The starting design is a nanobody that lies across the strands and neighbouring loops of its target, a purple acid phosphatase N-terminal domain-containing protein from Paenibacillus (possibly just one domain of it). All structures are models, and every verdict on binding is computed from them, not measured.

Target: MAKDDYGNYVKSEVYKFTTLSLSEPLIITGVQAYSTGTTFTKFEWSTNHNATSALYFGVDPLNLDQTAITVEDGGTLHLAYADQLTPGTTYYYQVVAKDDYGNYVKSEVYKFTTLTENK

Starting nanobody: QVQLVESGGGSVQPGESLRLSCQASGRLFSRTLMAWYRQAPGKQRELVARIFPDGDTTYGDSAWGRFTISRDNTRNTVYLQMTSLNVEDTAVYYCNGKGPSRSSGRGVEDYWGRGTQVTVSS

Predicted complex (target, then binder):
Amino acid sequence: MAKDDYGNYVKSEVYKFTTLSLSEPLIITGVQAYSTGTTFTKFEWSTNHNATSALYFGVDPLNLDQTAITVEDGGTLHLAYADQLTPGTTYYYQVVAKDDYGNYVKSEVYKFTTLTENK
Amino acid sequence: QVQLVESGGGSVQPGESLRLSCQASGRLFSRTLMAWYRQAPGKQRELVARIFPDGDTTYGDSAWGRFTISRDNTRNTVYLQMTSLNVEDTAVYYCNGKGPSRSSGRGVEDYWGRGTQVTVSS
Repeated sequence: MAKDDYGNYVKSEVYKFTTLSLSEPLIITGVQAYSTGTTFTKFEWSTNHNATSALYFGVDPLNLDQTAITVEDGGTLHLAYADQLTPGTTYYYQVVAKDDYGNYVKSEVYKFTTLTENK
Repeated sequence: QVQLVESGGGSVQPGESLRLSCQASGRLFSRTLMAWYRQAPGKQRELVARIFPDGDTTYGDSAWGRFTISRDNTRNTVYLQMTSLNVEDTAVYYCNGKGPSRSSGRGVEDYWGRGTQVTVSS
């Protein structure tokens, strides 16, 4: 439960990071859904330095219970997709990212709407 | 269990073309992002081309403008059409798939073929 500032927690019983967290904060930018179809969408976002990330989504903005398939991650450019979506449906999504220095951040919650089926 | 089997590699002269094929087993192909990677001796594996389940594509820097990835979901097959080949395209080409995990329900599974050799020499 305790602390996340430096990645160091207990000196005597775990390996420790003796370095302070670097001064550069982890920042998520450019979050968007694109190429959104009737049952499929892609997502992209950037981080200001190397990070691993995940994208959660759902129809309830207070309960993002599904996870997108991450395609490009671990660097500064990130790519994911979701399939088997319901047509004509608004989904909400949020990106989380973590770097090797212990920084953990979440984006705003965004939305996209799948296309309706023809006829 | 998903298996990926590449074919279509071989030896060609600079300027010639090859078409690689990757046959996938399994019912999740239409939901799987497919890709071609390559690895030359002594080099790191690099992305050549990627095709999403909806058919959209992206290309690695070395492939842009010369190679075309495509997929046929009815045949569970992904293709790489390579044109204007040069000696630096010599590598083992690997088929790759990323898709939903059946066993974990939320994970991403990463599937790899054994590779097919492409050799460009004069």

Numbering runs sequentially along each chain, not by an antibody scheme. The binder's CDR1 meets target Val71, Tyr81, Asp83 and Gln84. CDR2 covers target Phe40, Val71 and Tyr81 and forms salt bridges with target Lys42 and Glu72, while CDR3 reaches target Ile69 and Tyr81. This design is the first running best.

## Mutant 1

What happens on changing Phe52 to Met in CDR2 and Lys98 to Glu in CDR3?

The pair is predicted to weaken binding greatly, leaving no reliable pose. Phe52 had rested against target Phe40, Lys42, Val71 and Tyr81, and Lys98 made a backbone hydrogen bond to target Tyr81. The lost ring, the reversed charge or both could be responsible.

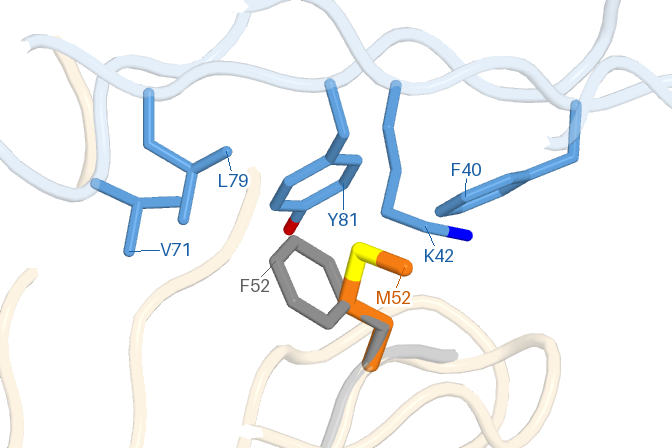
Phe52 to Met, overlaid on the earlier pose near target Phe40, Lys42, Val71, Leu79 and Tyr81, with the old side chain gray, the new orange and the target blue. The close-ups each come from a single predicted structure, whose polar contacts are dashed; the text goes by what most predictions agree on, which may be fewer bonds.

## Mutant 2

How does Leu33 to Asn in CDR1 fare with Pro100 to Asp in CDR3?

The calculation strongly disfavors them and finds no convincing placement. Leu33 lay against target Val71 and Tyr81, and Pro100 against target Ile69. Polar groups probably suit these greasy surfaces poorly.

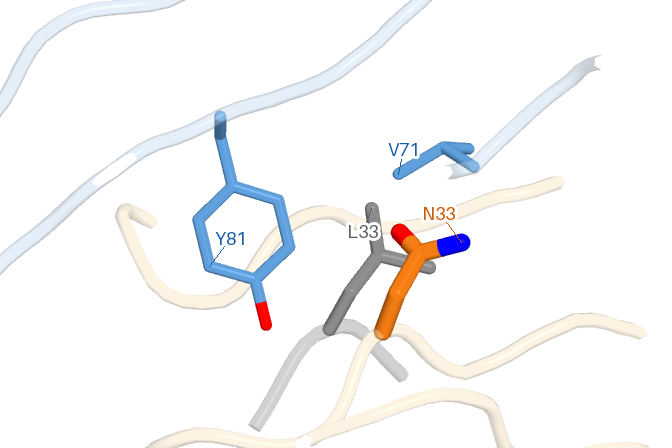
Leu33 to Asn beside target Val71 and Tyr81.

## Mutant 3

What follows from Asp54 to Asn in CDR2 plus Lys98 to Arg?

This mutant is predicted to bind better and becomes the running best. Asn54 stays against target Phe40 but gives up the salt bridge to target Lys42. Arg98 keeps the backbone bond to target Tyr81 and now touches target Thr70, hydrogen bonding to its side chain and backbone.

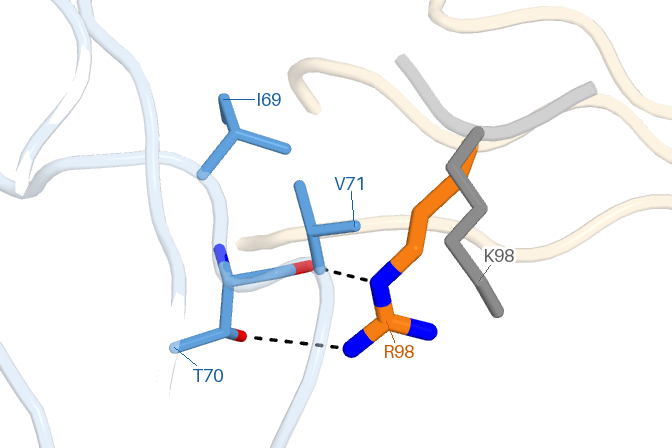
Lys98 to Arg near target Ile69, Thr70 and Val71.

## Mutant 4

What do Gly99 to Pro and Pro100 to Gly do in CDR3?

They bring a large predicted loss, with no trustworthy pose. Gly99 only grazed target Ile69 and Tyr81, while Pro100 leaned on that isoleucine. Moving the rigid proline may reshape the loop.

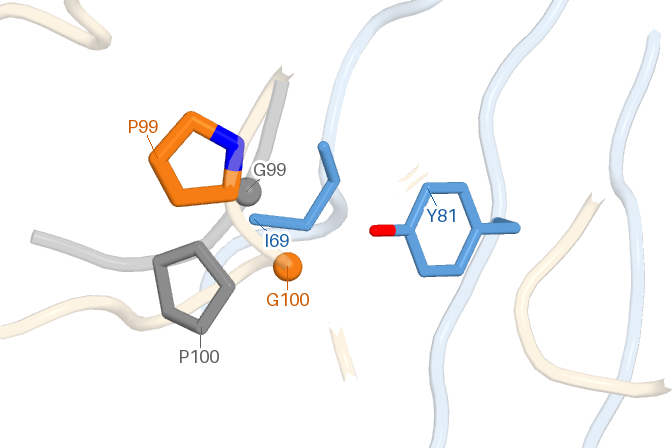
Gly99 to Pro and Pro100 to Gly, overlaid on the earlier pose by target Ile69 and Tyr81.

## Mutant 5

How does CDR2 respond to Arg50 to Gly and Asn54 to Gly?

The mutant is predicted to bind far worse, and its position becomes uncertain. Glycines cannot supply Arg50's packing against target Val71, its salt bridge with target Glu72, or Asn54's side-chain contact with target Phe40. Their separate costs are unknown.

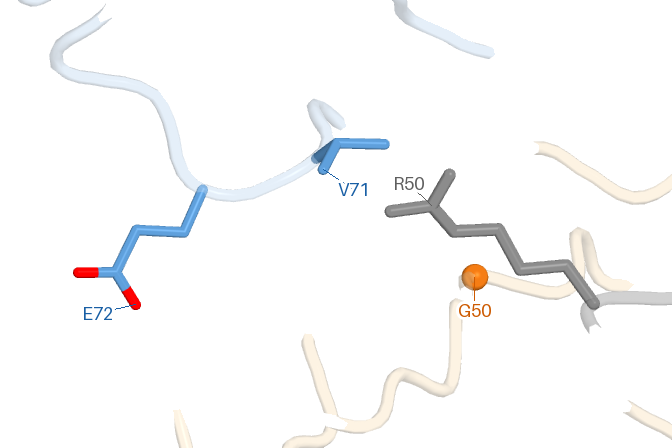
Arg50 to Gly near target Val71 and Glu72.

## Mutant 6

What does reverting Arg98 to Lys do?

Predicted binding is about the same, so Arg98 stays. Lysine loses the bonds to target Thr70, but touches target Val71 and retains the backbone bond to target Tyr81. This points to Asn54 as the source of the earlier gain. A neutral residue may sit more comfortably beside target Phe40.

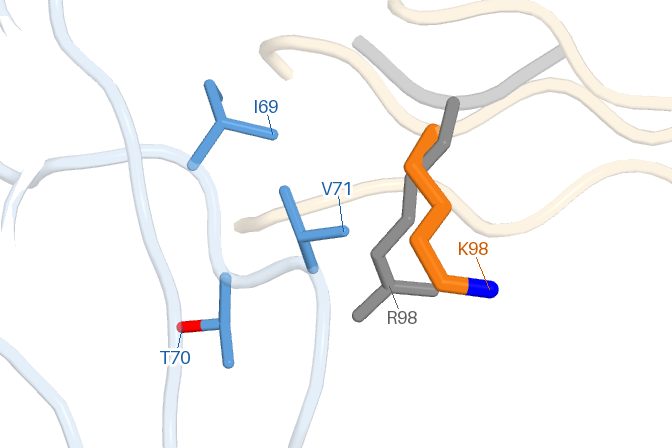
Arg98 to Lys near target Ile69, Thr70 and Val71.

## Mutant 7

What about Phe52 to Met alone?

It is predicted to weaken binding. Methionine still meets target Phe40, Lys42 and Tyr81, but binder Pro53 loses target Phe40, and Arg50 and Arg98 each lose a contact. Fresh CDR3 contacts with target Ile69 and Thr67 do not compensate. A flat ring probably fits this aromatic patch better.

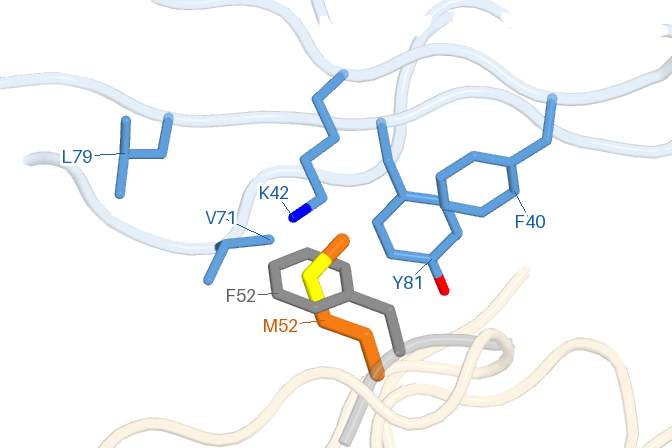
Phe52 to Met among target Phe40, Lys42, Val71, Leu79 and Tyr81.

## Mutant 8

How does Arg31 to Leu in CDR1 turn out?

A large predicted loss results, without a dependable pose. Arg31 had packed against target Asp83 and Gln84, forming a salt bridge with the aspartate. Leucine cannot pair with that charge, a likely cause.

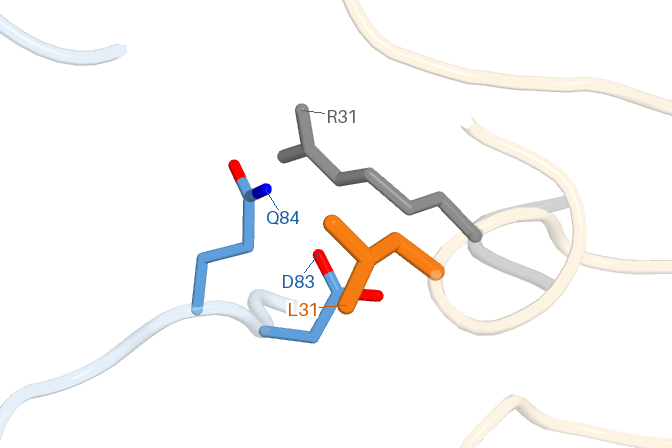
Arg31 to Leu beside target Asp83 and Gln84.

## Mutant 9

What comes of Thr32 to Tyr in CDR1 with Arg98 to Tyr?

The calculation disfavors the pair. Position 32 only brushes target Tyr81, before and after. Tyr98 gains target Ile69 and still bonds to the backbone of target Thr70, but loses its other Thr70 contacts and the bond to target Tyr81. That lost bond may matter, though neither substitution is isolated.

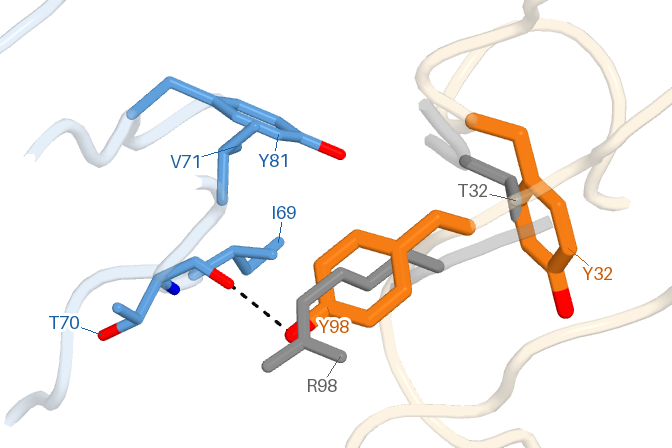
Arg98 to Tyr and Thr32 to Tyr near target Ile69, Thr70, Val71 and Tyr81.

## Mutant 10

What is the effect of Gly107 to Ser and Val108 to Ile in CDR3?

Together they are predicted to strengthen binding, and both enter the running best. Gly107 grazed target Ile69, whereas Ser107 has no lasting contact. Ile108 rests on target Ile69 as valine did. Its extra carbon may improve the fit, but the contacts do not settle which substitution helps.

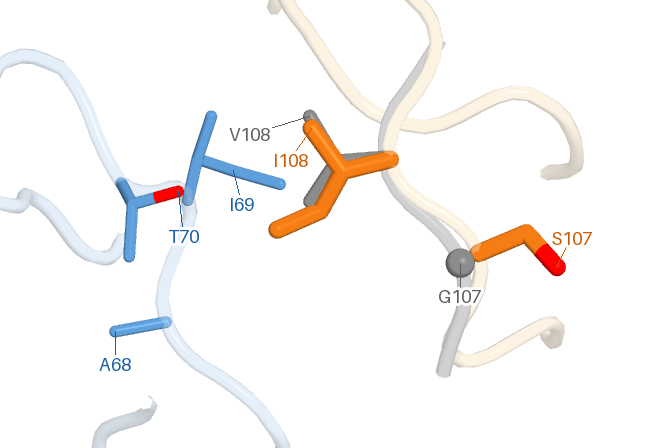
Val108 to Ile and Gly107 to Ser near target Ala68, Ile69 and Thr70.

## Mutant 11

How does Thr32 to Phe compare?

The prediction is essentially unchanged, and Thr32 stays. Either residue merely skims target Tyr81, so the ring seems to have little to engage.

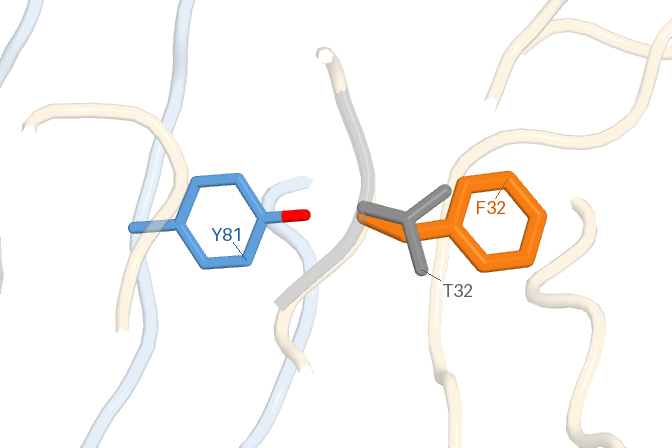
Thr32 to Phe near target Tyr81.

## Mutant 12

What does Leu33 to Ala do?

It yields a predicted gain and joins the running best. Alanine gives up target Val71 but keeps the packing and backbone bond with target Tyr81. Binder Arg50 now bonds to the backbone of target Val71, and Phe52 gains target Val71 and Leu79. The smaller, still nonpolar side chain may let CDR2 settle closer.

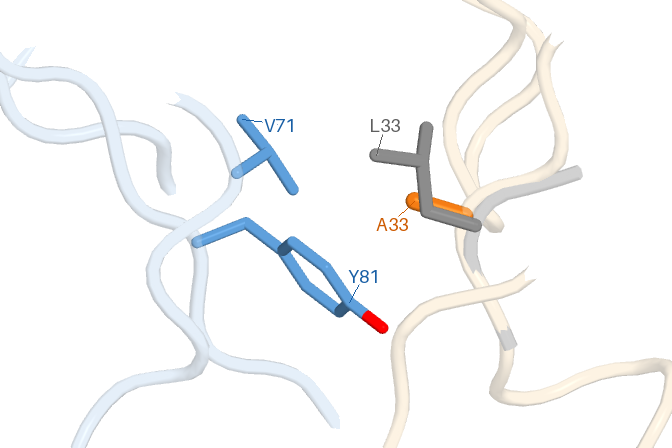
Leu33 to Ala beside target Val71 and Tyr81.

## Mutant 13

What results from Asn54 to Leu?

Binding is predicted to be much worse, with no credible pose. Asn54 lay against target Phe40, which might seem to invite leucine. The contacts do not explain the loss, but this turn may need a small polar residue.

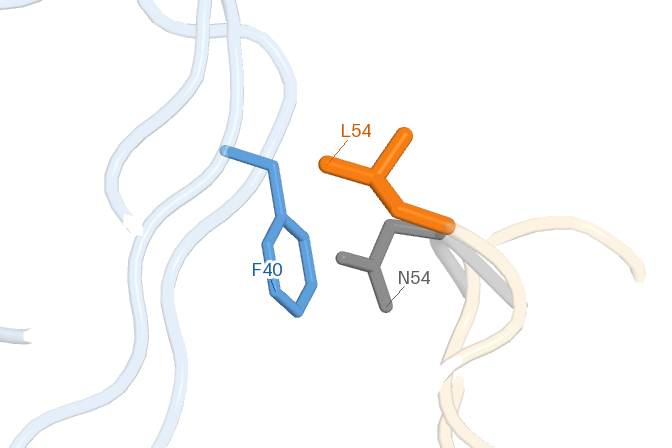
Asn54 to Leu, overlaid on the earlier pose beside target Phe40.

## Mutant 14

How does Gly105 to Asp in CDR3 fare?

It is heavily disfavored by the calculation, and the pose becomes unreliable. Gly105 had no persistent target contact, so the cause may be indirect, through loop shape or added charge.

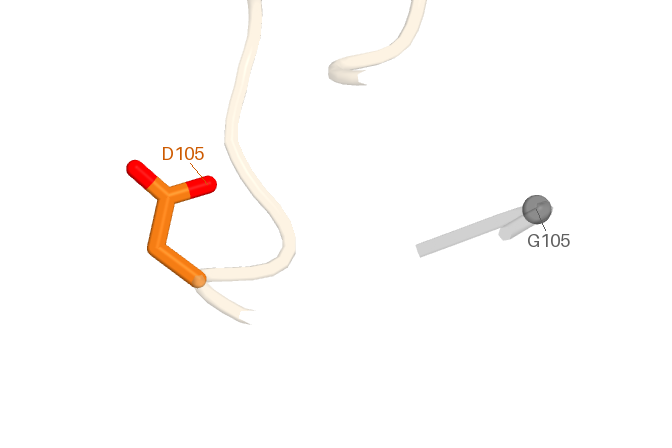
Gly105 to Asp, overlaid on the earlier pose, with no target residue near enough to draw.

## Mutant 15

What happens with Asn54 to Ile and Arg98 to Leu?

The pair is predicted to weaken binding sharply, and the nanobody adopts a different pose. Ile54 leaves target Phe40 for target Thr52, Ser53 and Ala54. Leu98 touches target Val71 and Tyr81 but lacks arginine's hydrogen bonds. Either substitution could drive the shift.

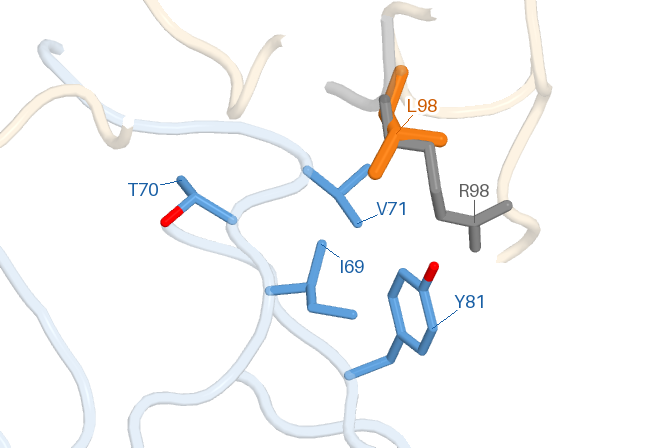
Arg98 to Leu, with the old binder overlaid on the new pose, near target Ile69, Thr70, Val71 and Tyr81.

## Mutant 16

What do Arg106 to His and Ile108 to Lys do in CDR3?

This mutant is predicted to bind worse. Arg106 skimmed target Asp65 and Thr67, while histidine makes no steady contact. Lys108 still meets target Ile69, but its charge may suit that nonpolar partner less well.

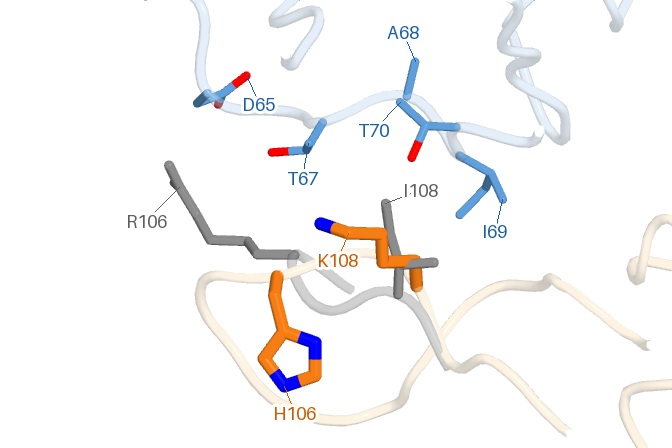
Ile108 to Lys and Arg106 to His near target Asp65, Thr67, Ala68, Ile69 and Thr70.

## The final design

The best design overall is mutant 12, carrying Leu33 to Ala, Asp54 to Asn, Lys98 to Arg, Gly107 to Ser and Val108 to Ile. Its interface is confidently modelled, and it is predicted to bind far better than the start.

Final nanobody: QVQLVESGGGSVQPGESLRLSCQASGRLFSRTAMAWYRQAPGKQRELVARIFPNGDTTYGDSAWGRFTISRDNTRNTVYLQMTSLNVEDTAVYYCNGRGPSRSSGRSIEDYWGRGTQVTVSS

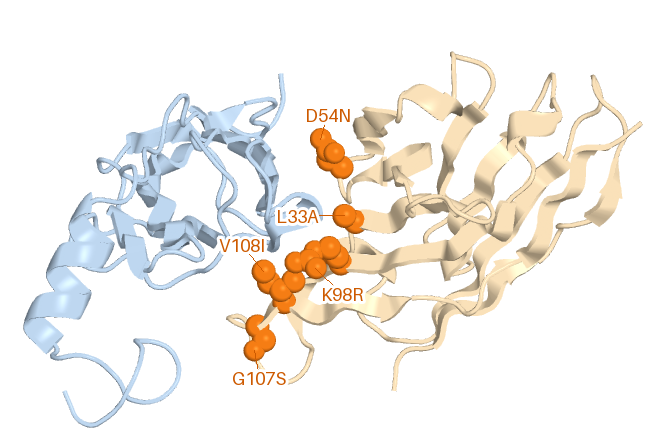
The final complex, with the target pale blue, the binder pale orange and the changed side chains as orange spheres.

## What the target wants

The predictions favor an aromatic ring at binder position 52, covering target Phe40, Lys42, Val71, Leu79 and Tyr81, with a small alanine nearby at 33. Around this core they favor Arg31 facing target Asp83 and a neutral, polar Asn54 beside target Phe40. Arginine and lysine serve about equally at 98, both bonding through the backbone to target Tyr81.

The best model also pairs binder Arg50 with target Glu72 and Asp56 with target Lys42, and sets nonpolar Pro100 and Ile108 against target Ile69, though none of these was tested alone.

The calculations argue against leucine at binder positions 31 or 54, methionine at 52 and aspartate at 105, and see no benefit in a ring at 32. Less certainly, since the substitutions came in pairs, they disfavor moving the CDR3 proline or placing charges against target Ile69.